Researcher: The target is a putative pre-16S rRNA nuclease from a Gammaproteobacteria bacterium.

Target sequence: MNLKKILAIDFGVKRIGLAIGDSESSIATPFKTIKNNGYENCSIQIAQIVKEWRINLIVLGKPEIYSDQEVNKQIDNFGKTLKKNLNIDVIFYNEDYSSNSAQAELAMQMQAGRKKKVNKEEIDRIAATLILQSYFENEIFKRANKRTTSKD

Starting minibinder: GDITAAAVERFADAAAANPGAVPEIVEELRRLKRRSGVPSLATSPNRADVPIRGVILMRKGQKFQRAERAGEDTSEIKAQMRELVRRIWDAL

The two are predicted to dock like this:
Amino acid sequence: MNLKKILAIDFGVKRIGLAIGDSESSIATPFKTIKNNGYENCSIQIAQIVKEWRINLIVLGKPEIYSDQEVNKQIDNFGKTLKKNLNIDVIFYNEDYSSNSAQAELAMQMQAGRKKKVNKEEIDRIAATLILQSYFENEIFKRANKRTTSKD
Amino acid sequence: GDITAAAVERFADAAAANPGAVPEIVEELRRLKRRSGVPSLATSPNRADVPIRGVILMRKGQKFQRAERAGEDTSEIKAQMRELVRRIWDAL
């Protein structure tokens, strides 16, 4: 049984949100926010995290086709940079139209029943957490249904 | 006792019918869990597990409605929503 340690990435033009989790618990946790100072510089910082935390899978959030085309191109290029520079699997993931800061704020509203002030870096980390947790929920569902036999 | 399959189905149906009501649905699940006496299966410190899964459930409800309007099969989306309801219950 292979325990996977997973880093999820919410790519933004100004900031990159990070979440961490593992395949055993399937629980995503807000981790870090880093400044987006270019693909190569970000890749170096992520490589350090990958080494330190023994990450063996990166889940890079990619919005649906309805999102900004320029940001999607940047996400593609960032993914290529990560795949080129890291010796671990990098996958694109997006189940929904948006995993942006608006969805992270909604999650915070649900937590206490009242809106809570959070800074932008915290919102970025929670957005990355949404990506990773959505990935885990889909993986759990797929595994639960693999035993289903087709009946004619 | 633990949440029944019928209750899971009802909550998933409610979220599919009105995704905007998911916050209220989560609060109803919380009250039901509290009355049930069943302990939380939340295993790790201070995560926003329930709110995060609530947002994911809302997204699935919106996706269900889009698929329904498009005449597409919704059975897989609904099954995913049932699983999310159960996992929210477990974490509460």

Modeller: Every structure and binding outcome here is computed, and none is measured.

Researcher: Binder D49, in helix 3, only grazes target I27. Would D49L strengthen the predicted grip?

Modeller: Yes, greatly, and it becomes the running best. L49 rests against target I27 and Q133, although some contacts elsewhere drop out. Leucine probably suits the nonpolar I27 better than a charged aspartate, which is costly to shield from water.

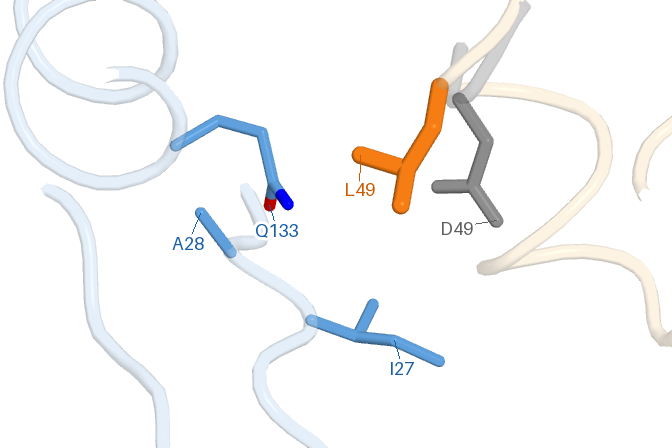
D49L near target I27, A28 and Q133, with the old side chain gray, the new one orange and target residues blue. These views use one predicted model apiece and draw its polar contacts as dashes; the text goes by what most predictions agree on, which may be fewer bonds.

Researcher: Binder P45, also in helix 3, brushes target I27. How does predicted binding shift, if at all, with P45L?

Modeller: It shifts sharply downward, so P45 stays. The variant cannot be placed reliably on the target, which leaves no contacts to explain the loss.

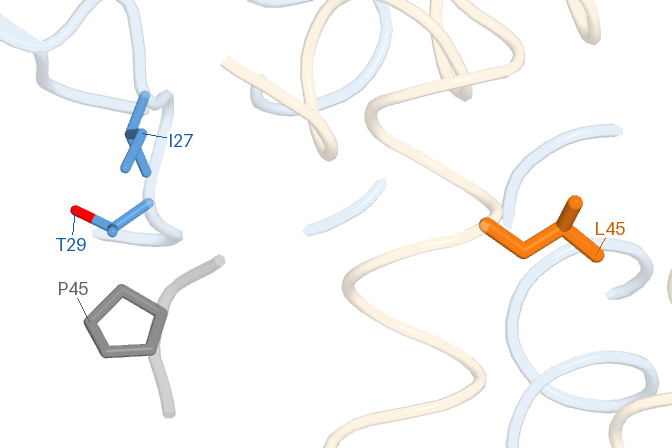
P45L laid onto the earlier design's pose, near target I27 and T29.

Researcher: Binder I56, in helix 3, lies against target Q133 and S134. With I56N, would the modelled binder hold on more firmly?

Modeller: No, far less firmly, and the substitution is dropped. No dependable bound arrangement emerges. Asparagine likely puts a polar amide where the interface needs a hydrophobic side chain.

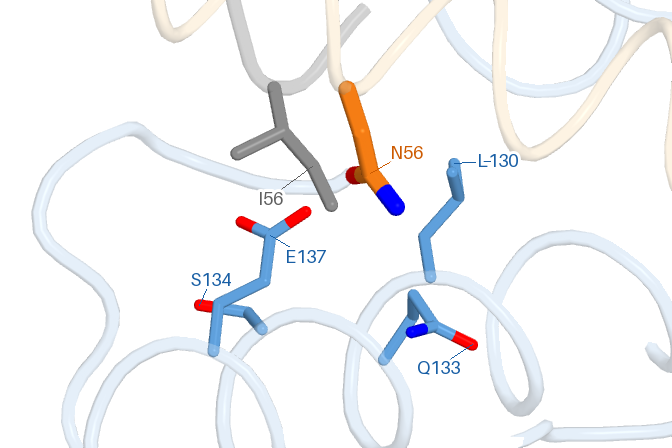
I56N beside target L130, Q133, S134 and E137.

Researcher: Binder V55, in helix 3, sits among target Q103, L106, A107, M110 and L130. Would V55K strengthen the predicted grip?

Modeller: No, it weakens it greatly, so V55 stays. The binder's placement becomes uncertain. A long, charged lysine probably fits poorly in this largely hydrophobic patch.

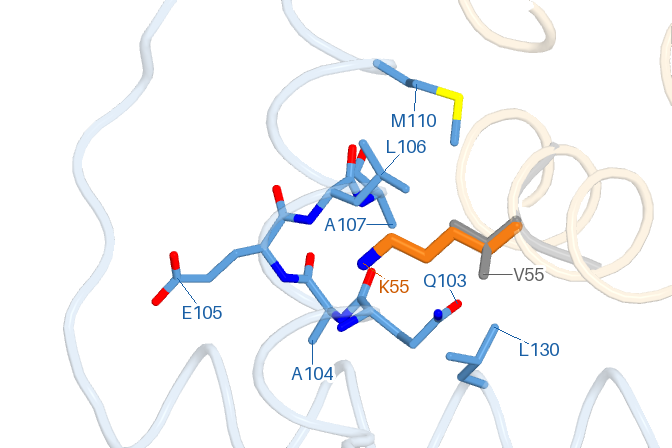
V55K laid onto the earlier design's pose, among target Q103, L106, A107, M110 and L130.

Researcher: Binder R59, in helix 3, touches target Y97, Q103 and L130 and hydrogen-bonds to N100 and Q103. How does predicted binding shift with R59Q?

Modeller: It shifts upward, and R59Q joins the running best. Q59 keeps the contact and hydrogen bond with target Q103, while binder V26 regains a contact with target M110. A shorter, neutral side chain may supply that bond without the cost of confining a charged arginine.

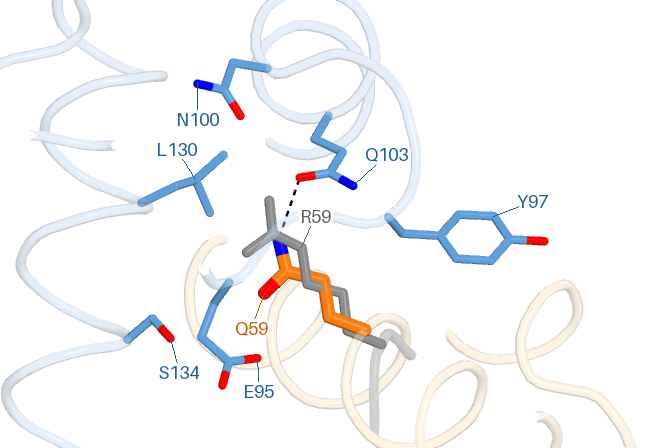
R59Q with target Y97, N100, Q103 and L130.

Researcher: Binder E83, in helix 4, leans on target F141. With E83F, would the modelled hold be firmer?

Modeller: Yes, firmer, and this step is carried forward. F83 meets both target I140 and F141, and an aromatic ring plausibly suits that hydrophobic pair better than a carboxylate. The binder also repositions: its P51 trades target A107 for Q109, and its P23 and V26 leave target M110.

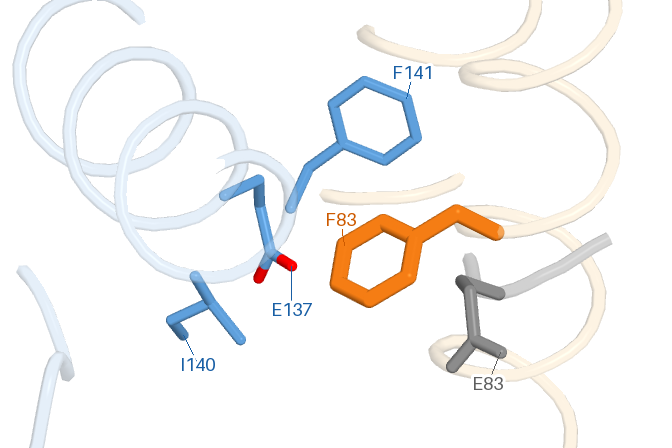
E83F beside target E137, I140 and F141.

Researcher: With binder F83 now against target I140 and F141, would F83R strengthen the predicted grip?

Modeller: No, it weakens it, so F83 stays. R83 reaches the same pair, and the binder moves, restoring the earlier contacts of its P23, V26 and P51. Reaching the pair seems insufficient, with a nonpolar ring favored over either charged side chain.

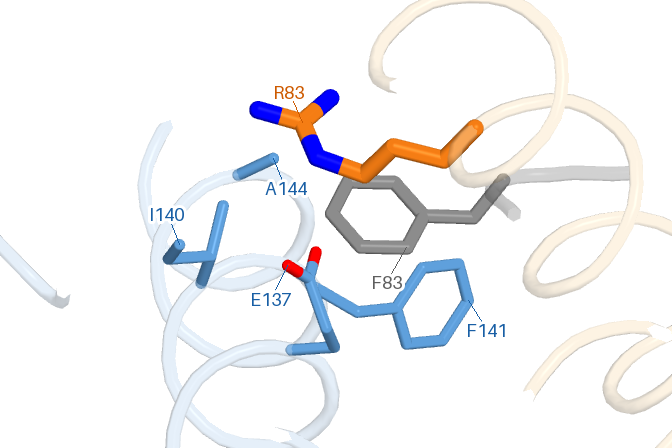
F83R beside target E137, I140, F141 and A144.

Researcher: Binder E76, in helix 4, just skims target F141. How does predicted binding shift with E76P?

Modeller: It hardly shifts, and the running best stands. P76 makes no consistent target contact, and the binder resettles with its P51 against target A107, M110 and Q111. The glutamate's light touch probably contributes little.

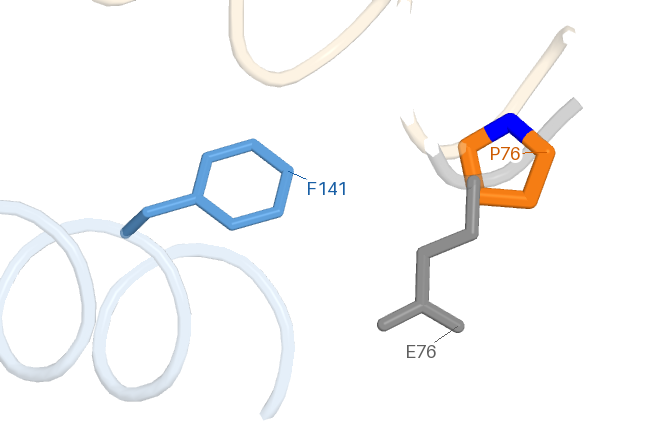
E76P near target F141.

Researcher: Back in helix 3, binder P45 still brushes target I27. With P45M, would the modelled hold be firmer?

Modeller: No, about as firm as before, so P45 stays. M45 makes fuller contact with target I27 to no evident benefit. Proline is therefore not essential here. Perhaps flexible methionine fits where branched leucine cannot.

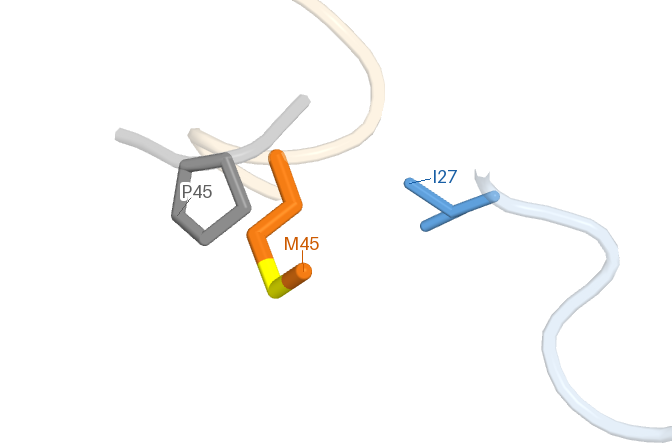
P45M next to target I27.

Researcher: Binder L84, in helix 4, rests on target E137. Would L84N strengthen the predicted grip?

Modeller: No, it stays roughly where it was, and L84 is retained. N84 only grazes target E137, while the binder moves and its P23 and V26 return to target M110. Either the leucine contact matters little or the regained contacts compensate.

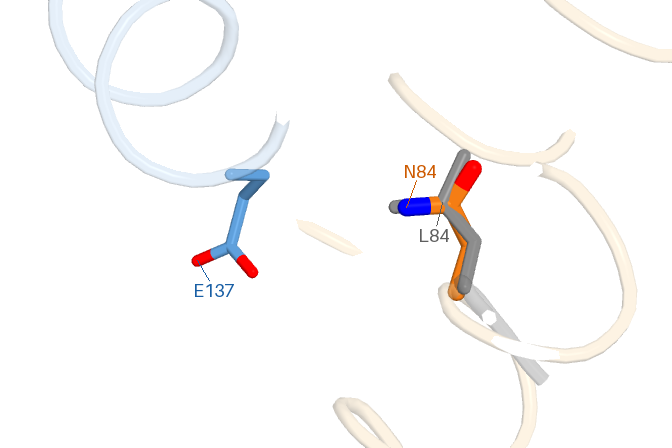
L84N next to target E137.

Researcher: Binder R53, in helix 3, forms a salt bridge with target E137. How does predicted binding shift with R53M?

Modeller: It doesn't appreciably, so R53 stays. M53 still lies against target E137 without the charge pairing, and binder P23 and V26 again reach target M110. The bridge looks dispensable, perhaps because water competes for both charges.

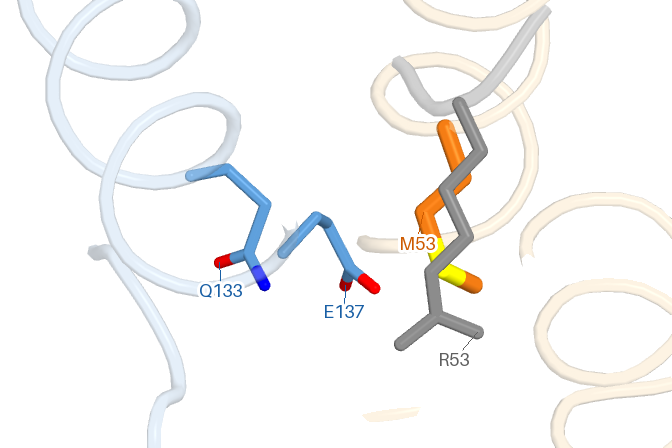
R53M with target Q133 and E137.

Researcher: Binder I52, in helix 3, contacts target L106, M110 and Q133. With I52Q, would the modelled hold be firmer?

Modeller: No, about the same, and the running best is unchanged. Q52 sits against target L130 and Q133. This position seems to tolerate a polar side chain, possibly because glutamine's carbon stem still offers some packing.

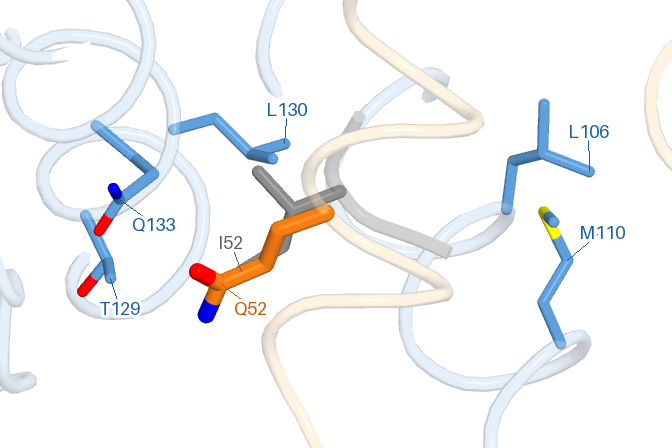
I52Q among target L106, M110, L130 and Q133.

Researcher: In helix 3, binder N46 skims target I27, and binder I56 contacts target L130, Q133 and S134. Would N46V/I56L strengthen the predicted grip?

Modeller: Yes, it strengthens it, and both substitutions enter the running best. V46 still only skims target I27, and L56 keeps target Q133 and S134. These contacts don't explain the gain, and neither substitution can be credited alone. Unlike asparagine, though, leucine keeps position 56 hydrophobic.

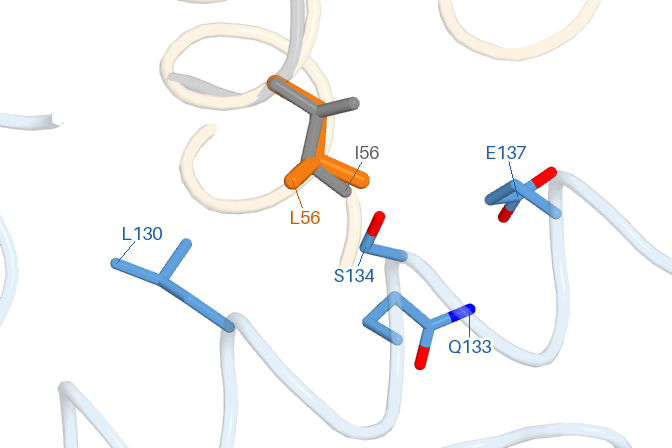
I56L beside target L130, Q133, S134 and E137.

Researcher: Binder A79, in helix 4, touches target F141. How does predicted binding shift with A79E?

Modeller: It stays about level, so A79 remains. E79 also touches target F141, perhaps with its carbon stem while its charge stays in water.

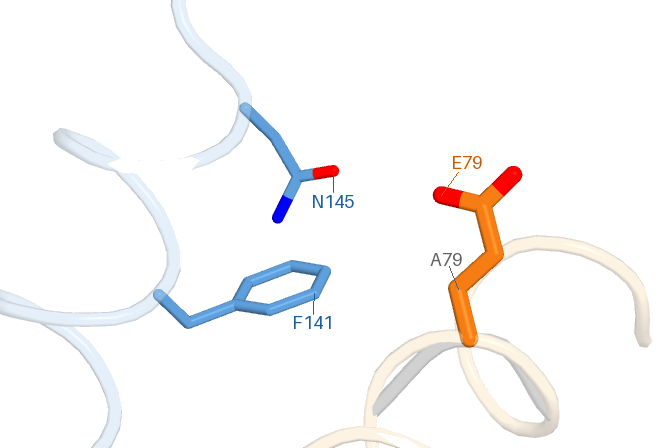
A79E near target F141 and N145.

Researcher: Binder S44, in helix 3, has no lasting contact with the target. With S44P, would the modelled hold be firmer?

Modeller: No, about as firm, and S44 is kept. P44 makes no lasting contact either. Proline is often tolerated near the start of a helix, which may apply here.

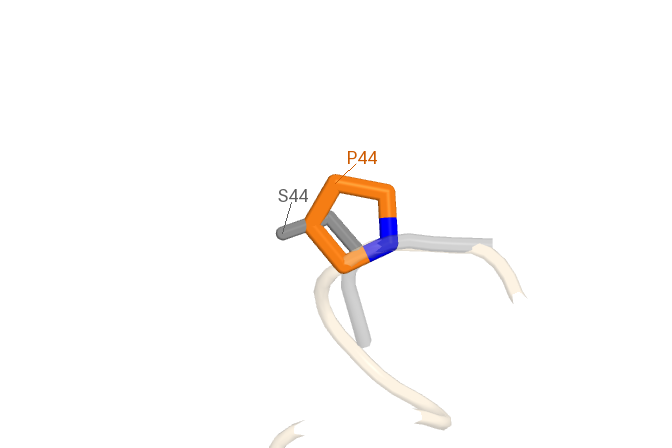
S44P, with no target residue close enough to be drawn.

Researcher: Binder P51, in helix 3, sits against target L106. Would P51R strengthen the predicted grip?

Modeller: No, it weakens it, so P51 stays. R51 meets target Q109 instead. Binder I52 loses target M110, and binder Q59 loses its contact and hydrogen bond with target D96. The bulky arginine may disturb how the helix seats, and new contacts with target A102 and E105 apparently don't compensate.

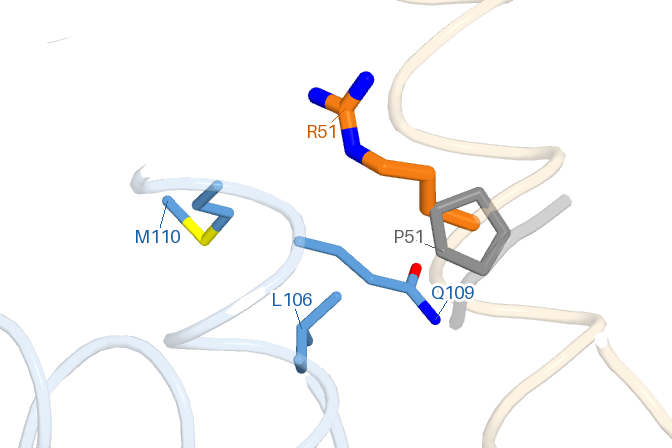
P51R with target L106, Q109 and M110.

Researcher: Binder K60, in helix 3, makes a salt bridge with target D96. How does predicted binding shift with K60F?

Modeller: It falls steeply, and K60 is retained. The variant has no trustworthy placement on the target. Phenylalanine cannot pair with aspartate's charge, so the lost bridge is a likely cause, though the ring's bulk could also matter.

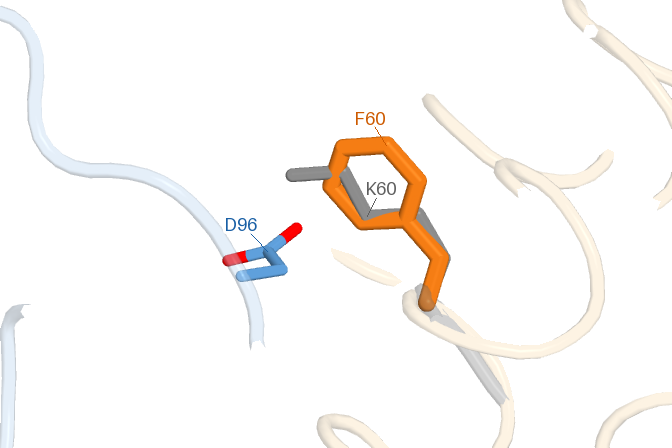
K60F laid onto the earlier design's pose, near target D96.

Researcher: Binder R66, in helix 3, lightly touches target I65. With R66M, would the modelled hold be firmer?

Modeller: No, about as firm as before, so the running best stands. M66 settles against target I65 and Y66, but extra nonpolar contact there seems to add little.

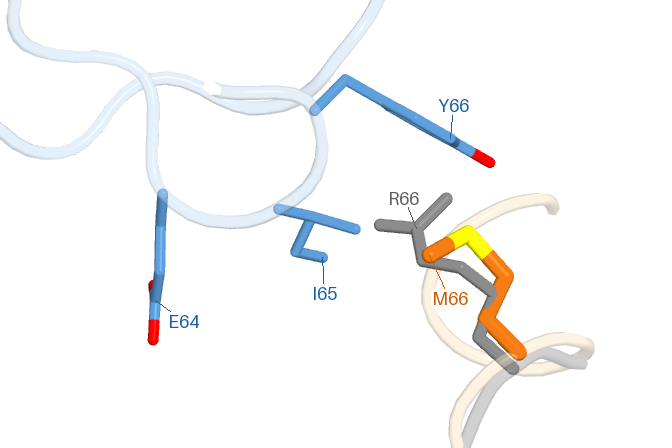
R66M near target E64, I65 and Y66.

Researcher: Which design comes out best overall?

Modeller: The one carrying N46V/D49L/I56L/R59Q/E83F. It is predicted to bind far better than the start, and its interface is modelled with confidence.

Final sequence: GDITAAAVERFADAAAANPGAVPEIVEELRRLKRRSGVPSLATSPVRALVPIRGVLLMQKGQKFQRAERAGEDTSEIKAQMRFLVRRIWDAL

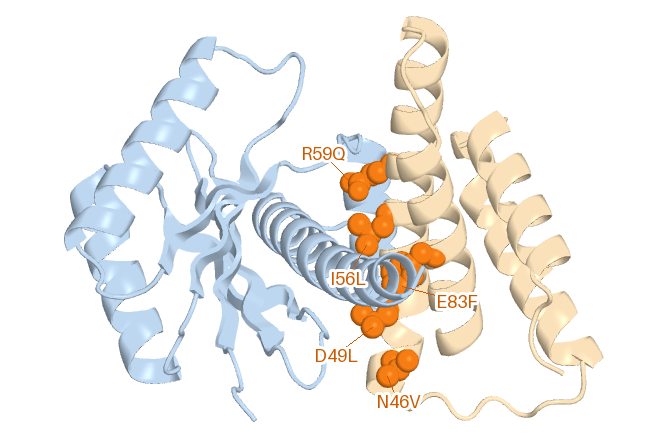
The final complex, with the target pale blue, the binder pale orange and side chains that differ from the start as orange spheres.

Researcher: What does this target want from a binder?

Modeller: The predictions favor an interface carried by binder helices 3 and 4, with hydrophobic side chains at a few key positions. These are leucine at 49 against target I27 and Q133, compact valine at 55 against target L106 and L130, leucine or isoleucine at 56 against target Q133 and S134, and phenylalanine at 83 against target I140 and F141.

Around target D96 they favor polar partners. Binder Q59, which is neutral, hydrogen-bonds to that residue's backbone, while binder K60 and K63 pair with its charge.

In the binder, they disfavor lysine at 55, asparagine at 56, phenylalanine at 60, arginine at 51, leucine at 45, and glutamate or arginine at 83. The substitutions tried at 44, 52, 53, 66, 76, 79 and 84 leave predicted binding about level. Matching the chemistry at the key positions appears to matter more than simply adding contacts.